Antibody variants against an AlpA family regulator

The target is an AlpA family transcriptional regulator from Burkholderiaceae, possibly one domain of it: MHPVISSLGTNLTDDRHLRPNAAAEYLGIGLSTLFKYAKYDPTFPKGIKLSTKCTVYSMRSLAEWVHSKRAA

The starting antibody Fv, numbered sequentially along each chain, is: VH: DVQLKQSGPGLVQPSQSLSITCTVSGFSLTSKGVHWVRQSPGKGLEWLGVIGQSGSIDYNAAFISRLTISKDNSKSQVFFKMNSLQANDTGIYYCGRKLFLGIIDYWGQGTSVTVSS VL: DIQMTQTTSSLSASLGDRVTISCRASQDILDFLNWYQQKPDGTVKLLIYYASTLQSGVPSRFSGSGSGTDYSLTISNLEQEDIATYFCQQGIGRPVTFGGGTKLEIK

Here is the predicted structure of the unmutated complex.
């Protein structure tokens, strides 16, 4: 767990935020597939830019997205 | 066939380190990660941490100060090391293949660990 | 942390019975609830994932149900090989957490 992800989740909600590699692993997909979803799937959670090259994803939002795809 | 085979010592003296190697077959560690879970008489099943396919690691905060997980993709091995064992660390330690969202679809046979007083 | 509760710690039933094991989460886990079987020799296998999806190779007498915070595992037509401890587990949060287990015995 990266300190930035843990701190962000602790400060705002009980939700953790994941860098792209960890987000892909949480979803069980490859990193390139994550970026394809982020670019081309309008339902995919928007990343939160912490800096110009540091994007993180809400773990809760990723779980909700998976749930919506399987429930549909 | 997916298999996770565990090795490591079963009897550990207090304050010593526990090392377990989980050797996997039927899948690549570059494709799927591995969870570590233990079972103790007093606390049941406890999640200890996970190492993902990219090598990223997430530890249970309760263990992060004394636990190291690592892997060697070319040897199909995941390594678990926990320091400063005490009697309440007695239990069965498992590795398991990570799927998405915390699913553990195949489990190792378990390593029974006794910390002698 | 998301707490998982199995209020029944042990359960006795007869061969051929239908048994139901309950599991409650401390918050909505969006059906990301898994069930595991631990045999007396310590071997563990996945039975059900995503609340109700049967893992490949698991007998159809096992089924899962529930949503939100309340989930159940049902074993129909109980067989001798079903003697085991059954654990629920949420995979949505960190840490990953398990229920306390329900030990099933055949009387």
């Amino acid at each position: 767990m990266h300190p930035v992800i843990s701190s962000l989740g602790t400060n705002l909600t009980d939700d953790r935020h994941l860098r792209p590699n960890a987000a892909a692993e949480y979803l069980g997909i490859g990193l390139s597939t994550l970026f394809k979803y982020a670019k081309y799937d309008p339902t995919f959670p928007k990343g939160i830019k912490l800096s110009t090259k540091c994007t993180v994803y809400s773990m809760r939002s990723l779980a909700e997205w998976v749930h919506s795809k399987r429930a549909a | 066939d997916v298999q996770l085979k565990q090795s490591g010592p079963g009897l550990v003296q207090p304050s010593q380190s526990l090392s377990i190697t989980c050797t996997v077959s039927g899948f690549s560690l570059t494709s799927k990660g591995v969870h570590w879970v233990r079972q103790s008489p007093g606390k049941g099943l406890e999640w200890l941490g996970v190492i993902g396919q990219s090598g990223s690691i997430d530890y249970n905060a309760a263990f992060i100060s004394r636990l190291t997980i690592s892997k060697d993709n070319s040897k199909s091995q995941v390594f678990f090391k926990m320091n400063s064992l005490q009697a309440n660390d007695t239990g069965i330690y498992y590795c398991g293949r990570k799927l998405f969202l915390g699913i553990i679809d195949y489990w190792g046979q378990g390593t029974s660990v006794t910390v002698s007083s | 942390d998301i707490q998982m509760t199995q209020t029944t710690s042990s359960l006795s039933a007869s061969l051929g019975d239908r048994v139901t094991i309950s599991c409650r989460a401390s918050q909505d886990i969006l059906d990301f609830l898994n069930w595991y079987q631990q045999k007396p020799d310590g071997t563990v296998k996945l039975l059900i994932y995503y609340a109700s999806t049967l893992q490949s190779g698991v007998p159809s007498r096992f089924s899962g149900s529930g949503s939100g915070t309340d989930y159940s595992l049902t074993i129909s037509n109980l067989e001798q090989e079903d003697i085991a401890t059954y654990f629920c587990q949420q995979g949505i949060g960190r840490p990953v957490t398990f229920g306390g287990g329900t030990k099933l015995e055949i009387k």

All structures and outcomes here are computed predictions, and none has been tested by experiment.

What does light-chain Arg94Gly do to the starting design, our first parent? This CDR-L3 arginine lies against target Arg16, Tyr26 and Met59.

Result: The variant is a better predicted binder and becomes the parent. Gly94 only grazes Arg16 and Met59, while light-chain Leu30 gains contact with target Ala63 and two CDR-H3 contacts loosen. Removing a positive charge beside Arg16 might help, but the contacts offer no clear explanation.

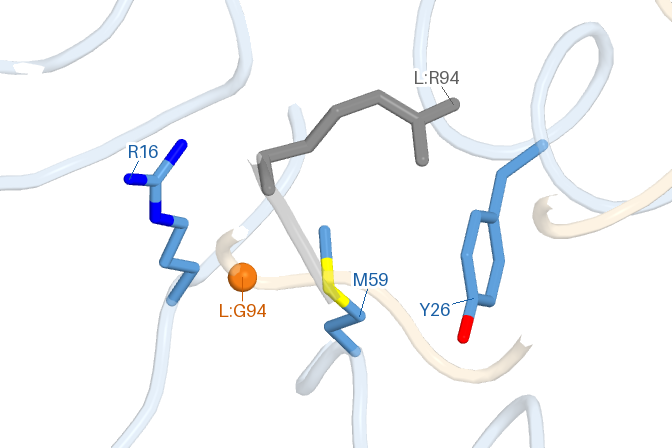
Light-chain Arg94Gly near target Arg16, Tyr26 and Met59, with the old side chain gray, the new one orange and target residues blue. These views use one predicted model apiece and draw its polar contacts as dashes; the text follows the consensus of the predictions, so the two can differ.

What happens when heavy-chain Lys98Gln and Ile103Glu are made together in CDR-H3? In this parent, Lys98 brushes target Glu25 and Tyr26, and Ile103 has no lasting contact with the target.

Result: The pair makes a poorer predicted binder and is dropped. Gln98 skims Glu25, and Glu103 just reaches target Arg70. Both mutations make the loop more negative, which may be unfavorable near Glu25, though this variant cannot separate their effects.

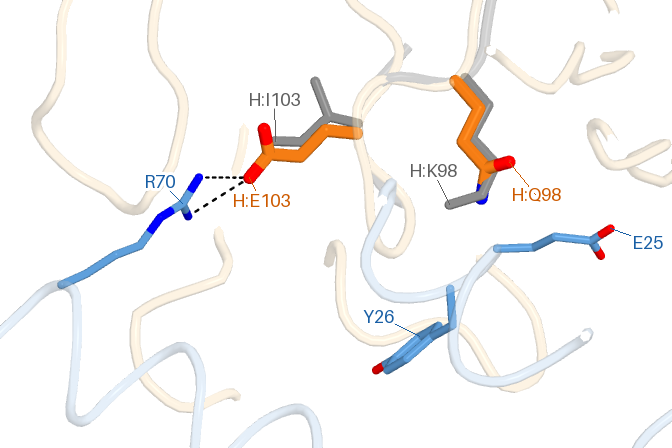
Heavy-chain Lys98Gln and Ile103Glu with target Glu25, Tyr26 and Arg70.

How does heavy-chain Phe100Ala fare alongside light-chain Tyr50Trp? Phe100, in CDR-H3, lightly touches target Tyr26, Leu27, Gly28, Val66 and Arg70. Tyr50, in CDR-L2, hydrogen-bonds to the side chain and backbone of target His67 and rests against Arg70.

Result: This is a better predicted binder, and both mutations pass into the new parent. Trp50 gives up the His67 bonds but covers Val66 and Arg70, with a backbone hydrogen bond to Arg70. Ala100 stays in faint contact, and heavy-chain Leu101 now sits against Val66. The broad indole may suit this helix surface, and the smaller alanine may make room, but neither mutation can be credited alone.

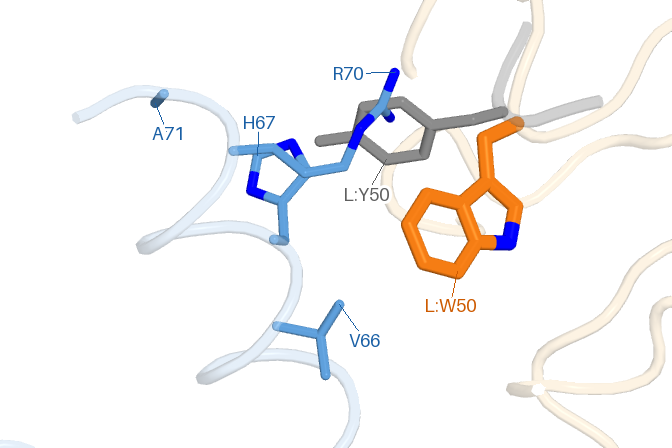
Light-chain Tyr50Trp with target Val66, His67, Arg70 and Ala71.

What follows from heavy-chain Gly52Gln? This CDR-H2 glycine makes only glancing contact with target Glu25.

Result: A far poorer predicted binder follows, so the glycine stays. Gln52 presses against Glu25, and heavy-chain Ser54 loses its contact with target Asn21. A side chain here probably crowds Glu25 and disturbs the loop around it.

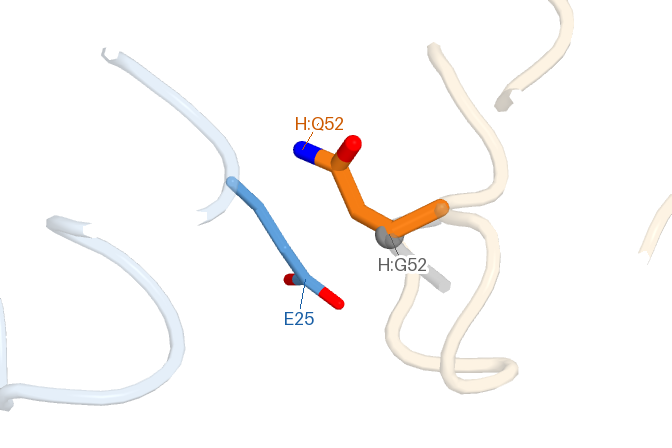
Heavy-chain Gly52Gln beside target Glu25.

What is the effect of adding a hydroxyl with light-chain Phe32Tyr? The CDR-L1 phenylalanine nestles against target Ala63, Val66 and His67.

Result: The variant is a poorer predicted binder and is set aside. Tyr32 keeps those contacts and adds hydrogen bonds to the backbone of Ala63 and His67, but light-chain Trp50 loses Val66. Helix backbone groups already bond to each other, so the hydroxyl may gain little while disturbing nonpolar packing.

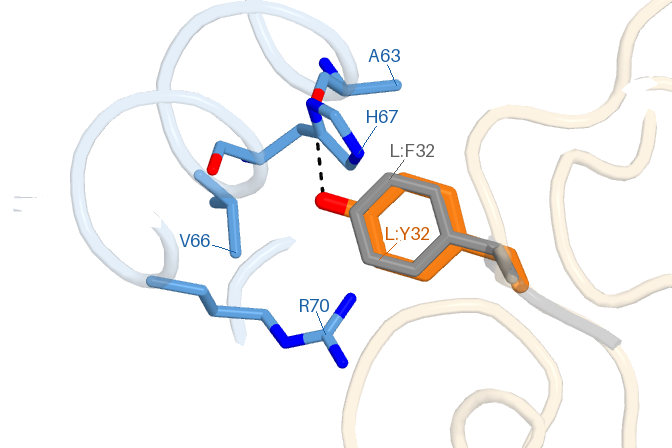
Light-chain Phe32Tyr with target Ala63, Val66, His67 and Arg70.

How does the parent respond to light-chain Gly94Tyr? The glycine sits just within reach of target Arg16 and Met59.

Result: Predicted binding is about the same, and Gly94 is retained. The tyrosine lies against both residues, and heavy-chain Gln53 gains a hydrogen bond to the backbone of target Ile29. Contact with target Ala63 passes from light-chain Leu30 to Ile92. There seems to be room for a ring here, but little reward for it.

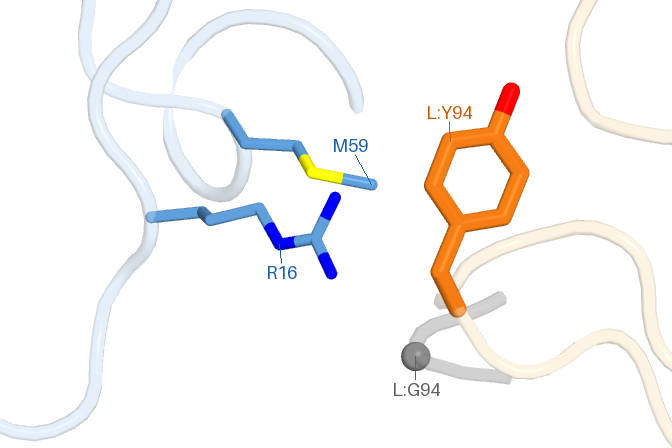
Light-chain Gly94Tyr with target Arg16 and Met59, the old binder laid onto the new pose.

What about heavy-chain Ser56Lys? This CDR-H2 serine lightly contacts target Asn21, Ala22 and Glu25.

Result: Lysine gives a poorer predicted binder and is not kept. It leans on Ala22 without forming a salt bridge to Glu25, and heavy-chain Ser54 loses Asn21. The long side chain may unsettle the loop, and a nearby opposite charge is no guarantee of pairing.

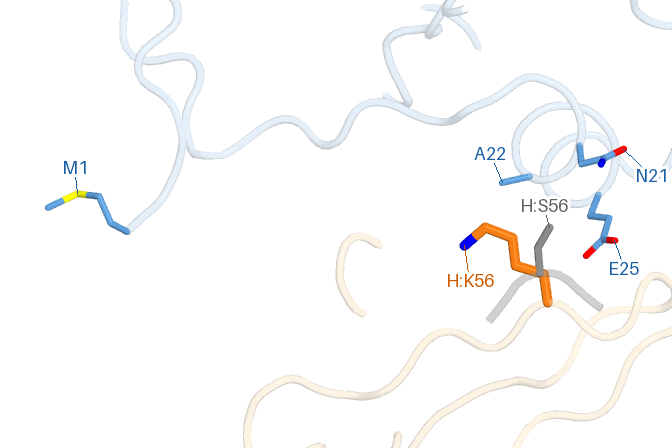
Heavy-chain Ser56Lys with target Met1, Asn21, Ala22 and Glu25.

What comes of light-chain Asp31Gln? The aspartate, in CDR-L1, rests against target His67.

Result: The variant is a comparable predicted binder, so the parent stands. Gln31 hydrogen-bonds to His67. Aspartate also makes such a bond in several other variants, which suggests that either polar side chain can serve.

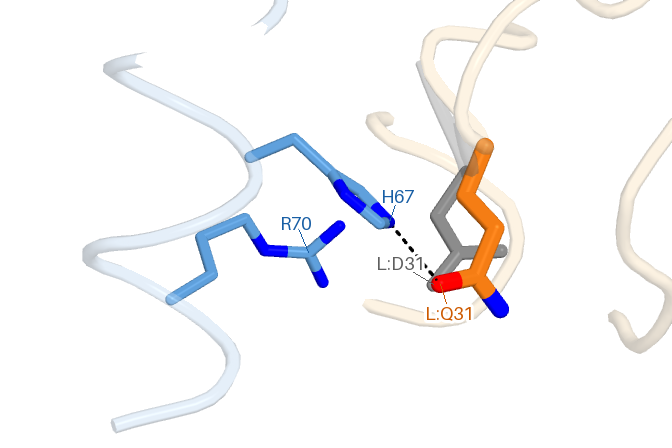
Light-chain Asp31Gln with target His67 and Arg70.

Where does heavy-chain Ile57Val lead? This CDR-H2 isoleucine makes no persistent contact with the target.

Result: Predicted binding is essentially unchanged, and isoleucine stays. Valine also remains clear of the target, so losing one carbon probably matters little to the interface.

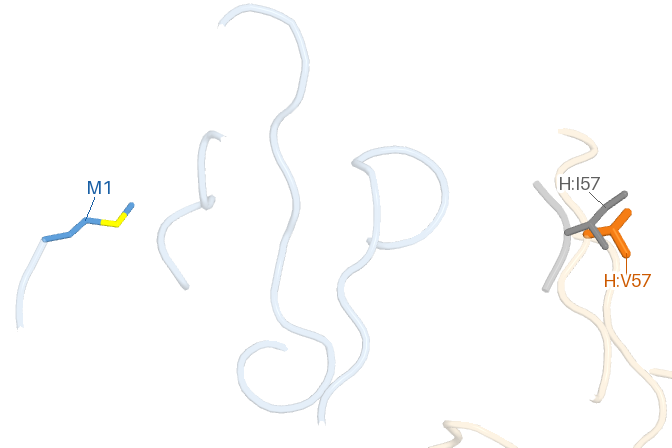
Heavy-chain Ile57Val with target Met1.

What if light-chain Gly94Arg restores the original residue in the current parent? The glycine only brushes target Arg16 and Met59.

Result: The two are similar predicted binders, and the parent keeps glycine. Arg94 again lies against Arg16 and Met59, though not Tyr26. The earlier advantage of glycine thus seems to depend on the surrounding design, and simple repulsion from Arg16 cannot be the whole explanation.

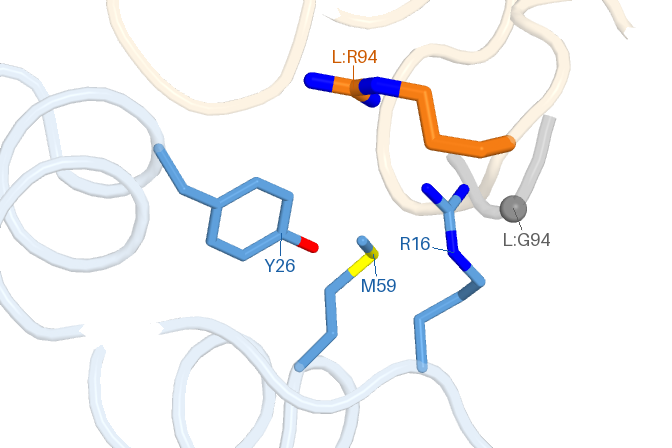
Light-chain Gly94Arg with target Arg16, Tyr26 and Met59.

How does heavy-chain Lys98Gln behave by itself? In the current parent, the lysine lies along target Glu25 and hydrogen-bonds to its backbone.

Result: It yields a far poorer predicted binder and is discarded. No reliable bound arrangement emerges, so new contacts cannot be described. Lysine's reach and positive charge probably suit the backbone carbonyl of Glu25, near the end of a target helix, in a way the shorter, neutral glutamine cannot match.

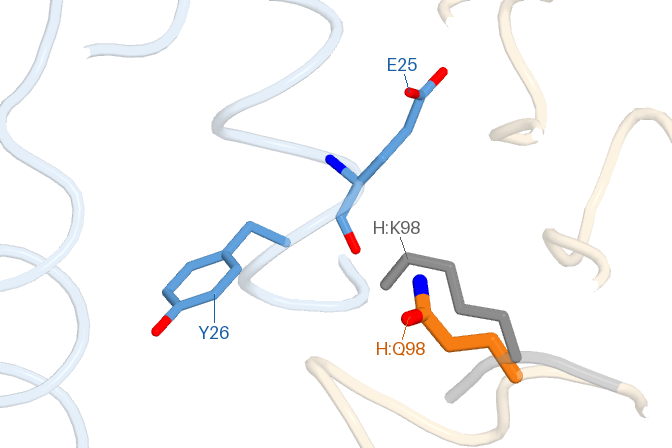
Heavy-chain Lys98Gln with target Glu25 and Tyr26, the variant laid onto the parent's pose.

What do heavy-chain Gly52Phe and light-chain Leu30Ile do in combination? Gly52 grazes target Glu25, while Leu30, in CDR-L1, fits against target Arg60, Ala63, Glu64 and His67.

Result: Together they make a far poorer predicted binder, and neither is kept. Phe52 pushes against Glu25, and heavy-chain Ser54 loses target Asn21. Ile30 retains only Ala63 and Glu64, although light-chain Ile92 picks up Arg60 and Ala63. The resemblance to Gly52Gln suggests crowding at position 52, but the branched isoleucine may contribute too.

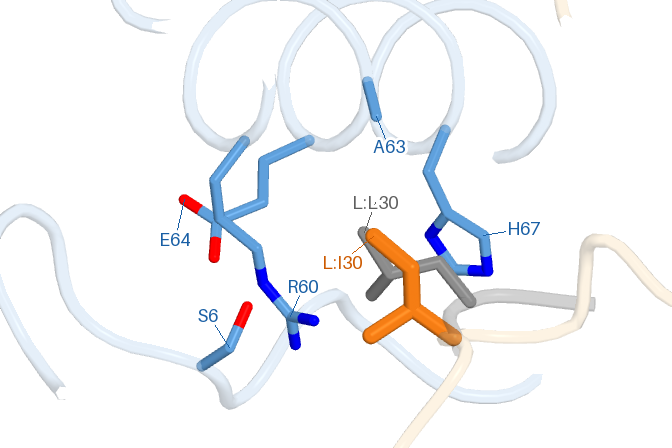
Light-chain Leu30Ile with target Ser6, Arg60, Ala63, Glu64 and His67.

Does heavy-chain Ile57Leu make a difference? The isoleucine it replaces has no sustained hold on the target.

Result: The variant is about level with the parent as a predicted binder and is not adopted. Leucine finds no lasting contact either, so the branching of this side chain appears unimportant.

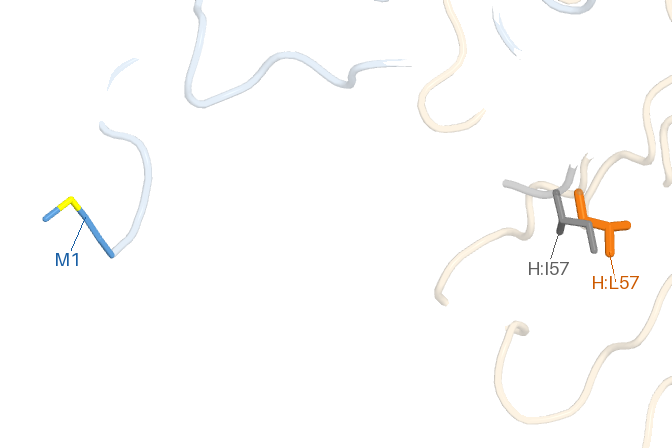
Heavy-chain Ile57Leu with target Met1.

What happens with heavy-chain Leu101Asp and light-chain Pro95Thr? Leu101, in CDR-H3, sits among target Tyr26, Ala63 and Val66 and forms a backbone-to-backbone hydrogen bond with Tyr26. Pro95, in CDR-L3, has no regular target contact.

Result: The parent stays, as this is a far poorer predicted binder whose placement on the target is uncertain. Burying a charge in a nonpolar patch is a likely cause. Losing the proline could also reshape CDR-L3, and the two effects are not separated.

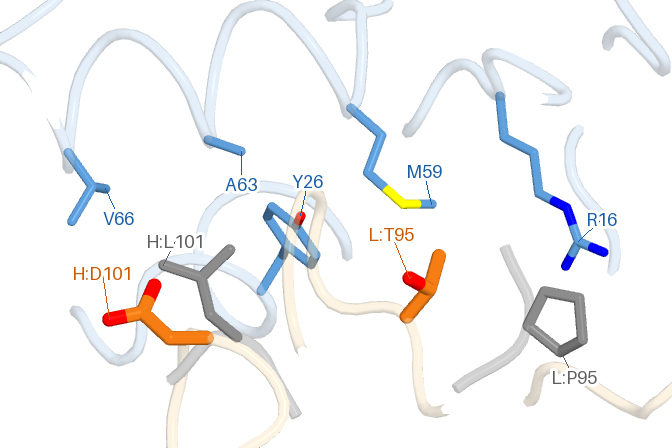
Heavy-chain Leu101Asp and light-chain Pro95Thr with target Arg16, Tyr26, Met59, Ala63 and Val66, the variant laid onto the parent's pose.

How does light-chain Leu30Trp compare with the parent? The leucine spans target Arg60, Ala63, Glu64 and His67.

Result: Tryptophan makes a poorer predicted binder, so leucine remains. Trp30 meets the same residues and adds a backbone hydrogen bond to His67, but light-chain Asp31 loses its contact with that histidine. The bulky ring may displace its neighbor without reaching any new target residue.

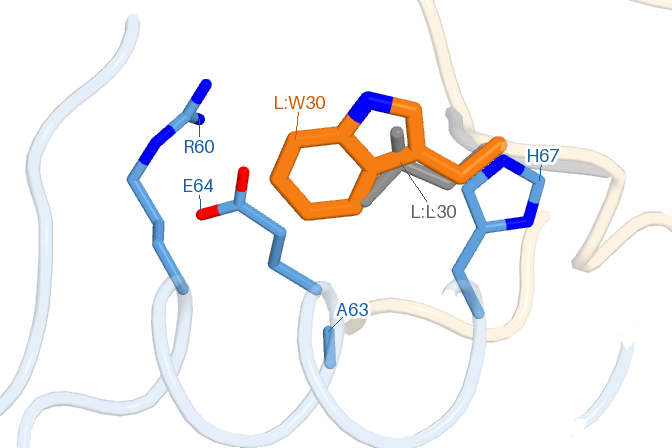
Light-chain Leu30Trp with target Arg60, Ala63, Glu64 and His67.

What does light-chain Ser52Gly change? This CDR-L2 serine only just reaches target Arg70.

Result: Predicted binding hardly moves, and serine is retained. Glycine loses the faint contact, while light-chain Asp31 gains a hydrogen bond to target His67. The serine apparently contributes little at this edge of the interface.

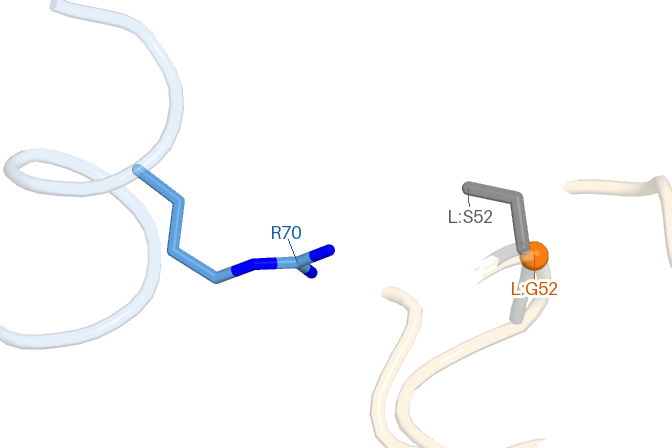
Light-chain Ser52Gly near target Arg70.

What about a polar side chain, through heavy-chain Ile57Thr? The parent's isoleucine forms no consistent contact with the target.

Result: This is an equivalent predicted binder, and the parent is unchanged. Like valine and leucine, threonine does not engage the target, which probably explains the tolerance here.

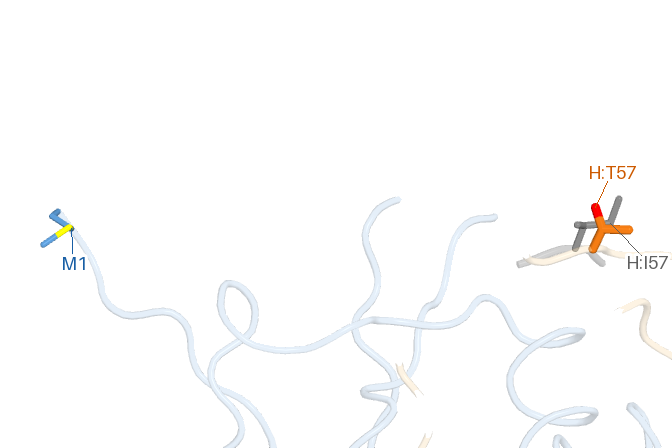
Heavy-chain Ile57Thr with target Met1.

What is the outcome of heavy-chain Ser54Phe? This CDR-H2 serine touches target Asn21 and hydrogen-bonds to target Glu25 through both its side chain and its backbone.

Result: The variant is a better predicted binder and becomes the parent. Phe54 loses the side-chain bond but keeps the backbone one, and its ring spreads across target Asn21, Ala24, Glu25, Gly30 and Leu31. The backbones of heavy-chain Gly55 and Ser56 now also bond to Glu25, and Ser56 settles against target Ala22. The ring probably fills a partly nonpolar surface that serine could not cover, while helping the loop close around Glu25.

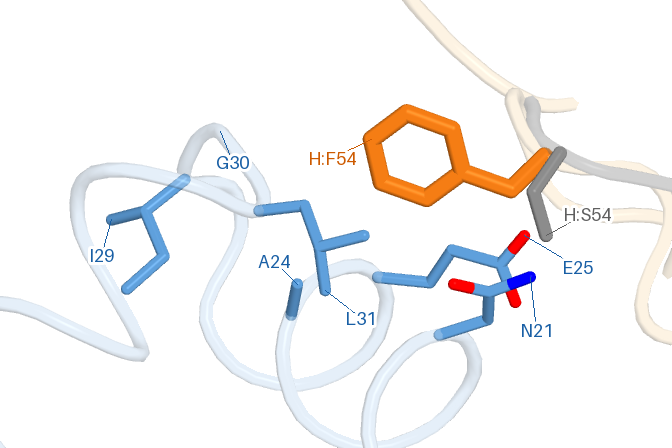
Heavy-chain Ser54Phe with target Asn21, Ala24, Glu25, Ile29, Gly30 and Leu31.

The best design overall carries heavy-chain Ser54Phe and Phe100Ala with light-chain Tyr50Trp and Arg94Gly. It is a far better predicted binder than the start, with a confidently modelled interface: VH: DVQLKQSGPGLVQPSQSLSITCTVSGFSLTSKGVHWVRQSPGKGLEWLGVIGQFGSIDYNAAFISRLTISKDNSKSQVFFKMNSLQANDTGIYYCGRKLALGIIDYWGQGTSVTVSS VL: DIQMTQTTSSLSASLGDRVTISCRASQDILDFLNWYQQKPDGTVKLLIYWASTLQSGVPSRFSGSGSGTDYSLTISNLEQEDIATYFCQQGIGGPVTFGGGTKLEIK

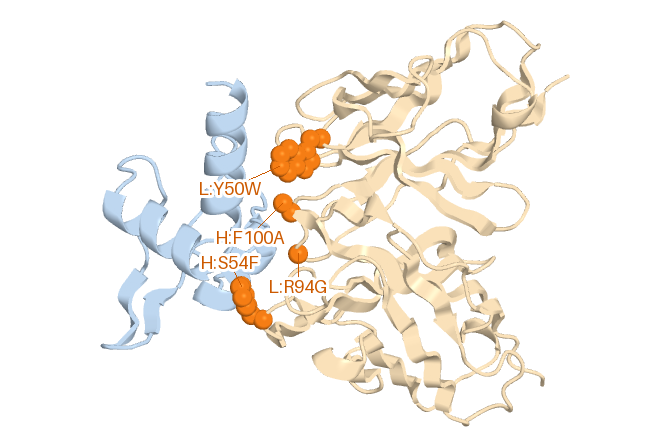
The final complex, with the target pale blue, the binder pale orange and the side chains that differ from the start as orange spheres.

So what does this target want from a binder? Around target Glu25, the predictions favor hydrogen bonds from the backbone of heavy-chain residues 54 to 56, an aromatic ring at 54 that reaches target Ala24 and Leu31, and small residues at 52 and 56. They also favor heavy-chain Lys98 at the Glu25 backbone. Heavy-chain Asp58 forms a salt bridge with target Arg16, though it was never varied.

Across target Tyr26 and the helix bearing Ala63, Val66 and His67, the predictions favor well-fitted nonpolar side chains: heavy-chain Leu101 and light-chain Leu30 and Phe32. Light-chain Trp50 extends this coverage to target Arg70, with its benefit seen only alongside heavy-chain Ala100. Heavy-chain 57 and light-chain 31, 52 and 94 tolerate the substitutions tried on the later parent.

The predictions argue against bulk at heavy-chain 52, lysine at 56, glutamine at 98 and probably a charge at 101, and against tryptophan at light-chain 30 or tyrosine at 32. An extra hydrogen bond is no assurance of better predicted binding when neighboring contacts are lost.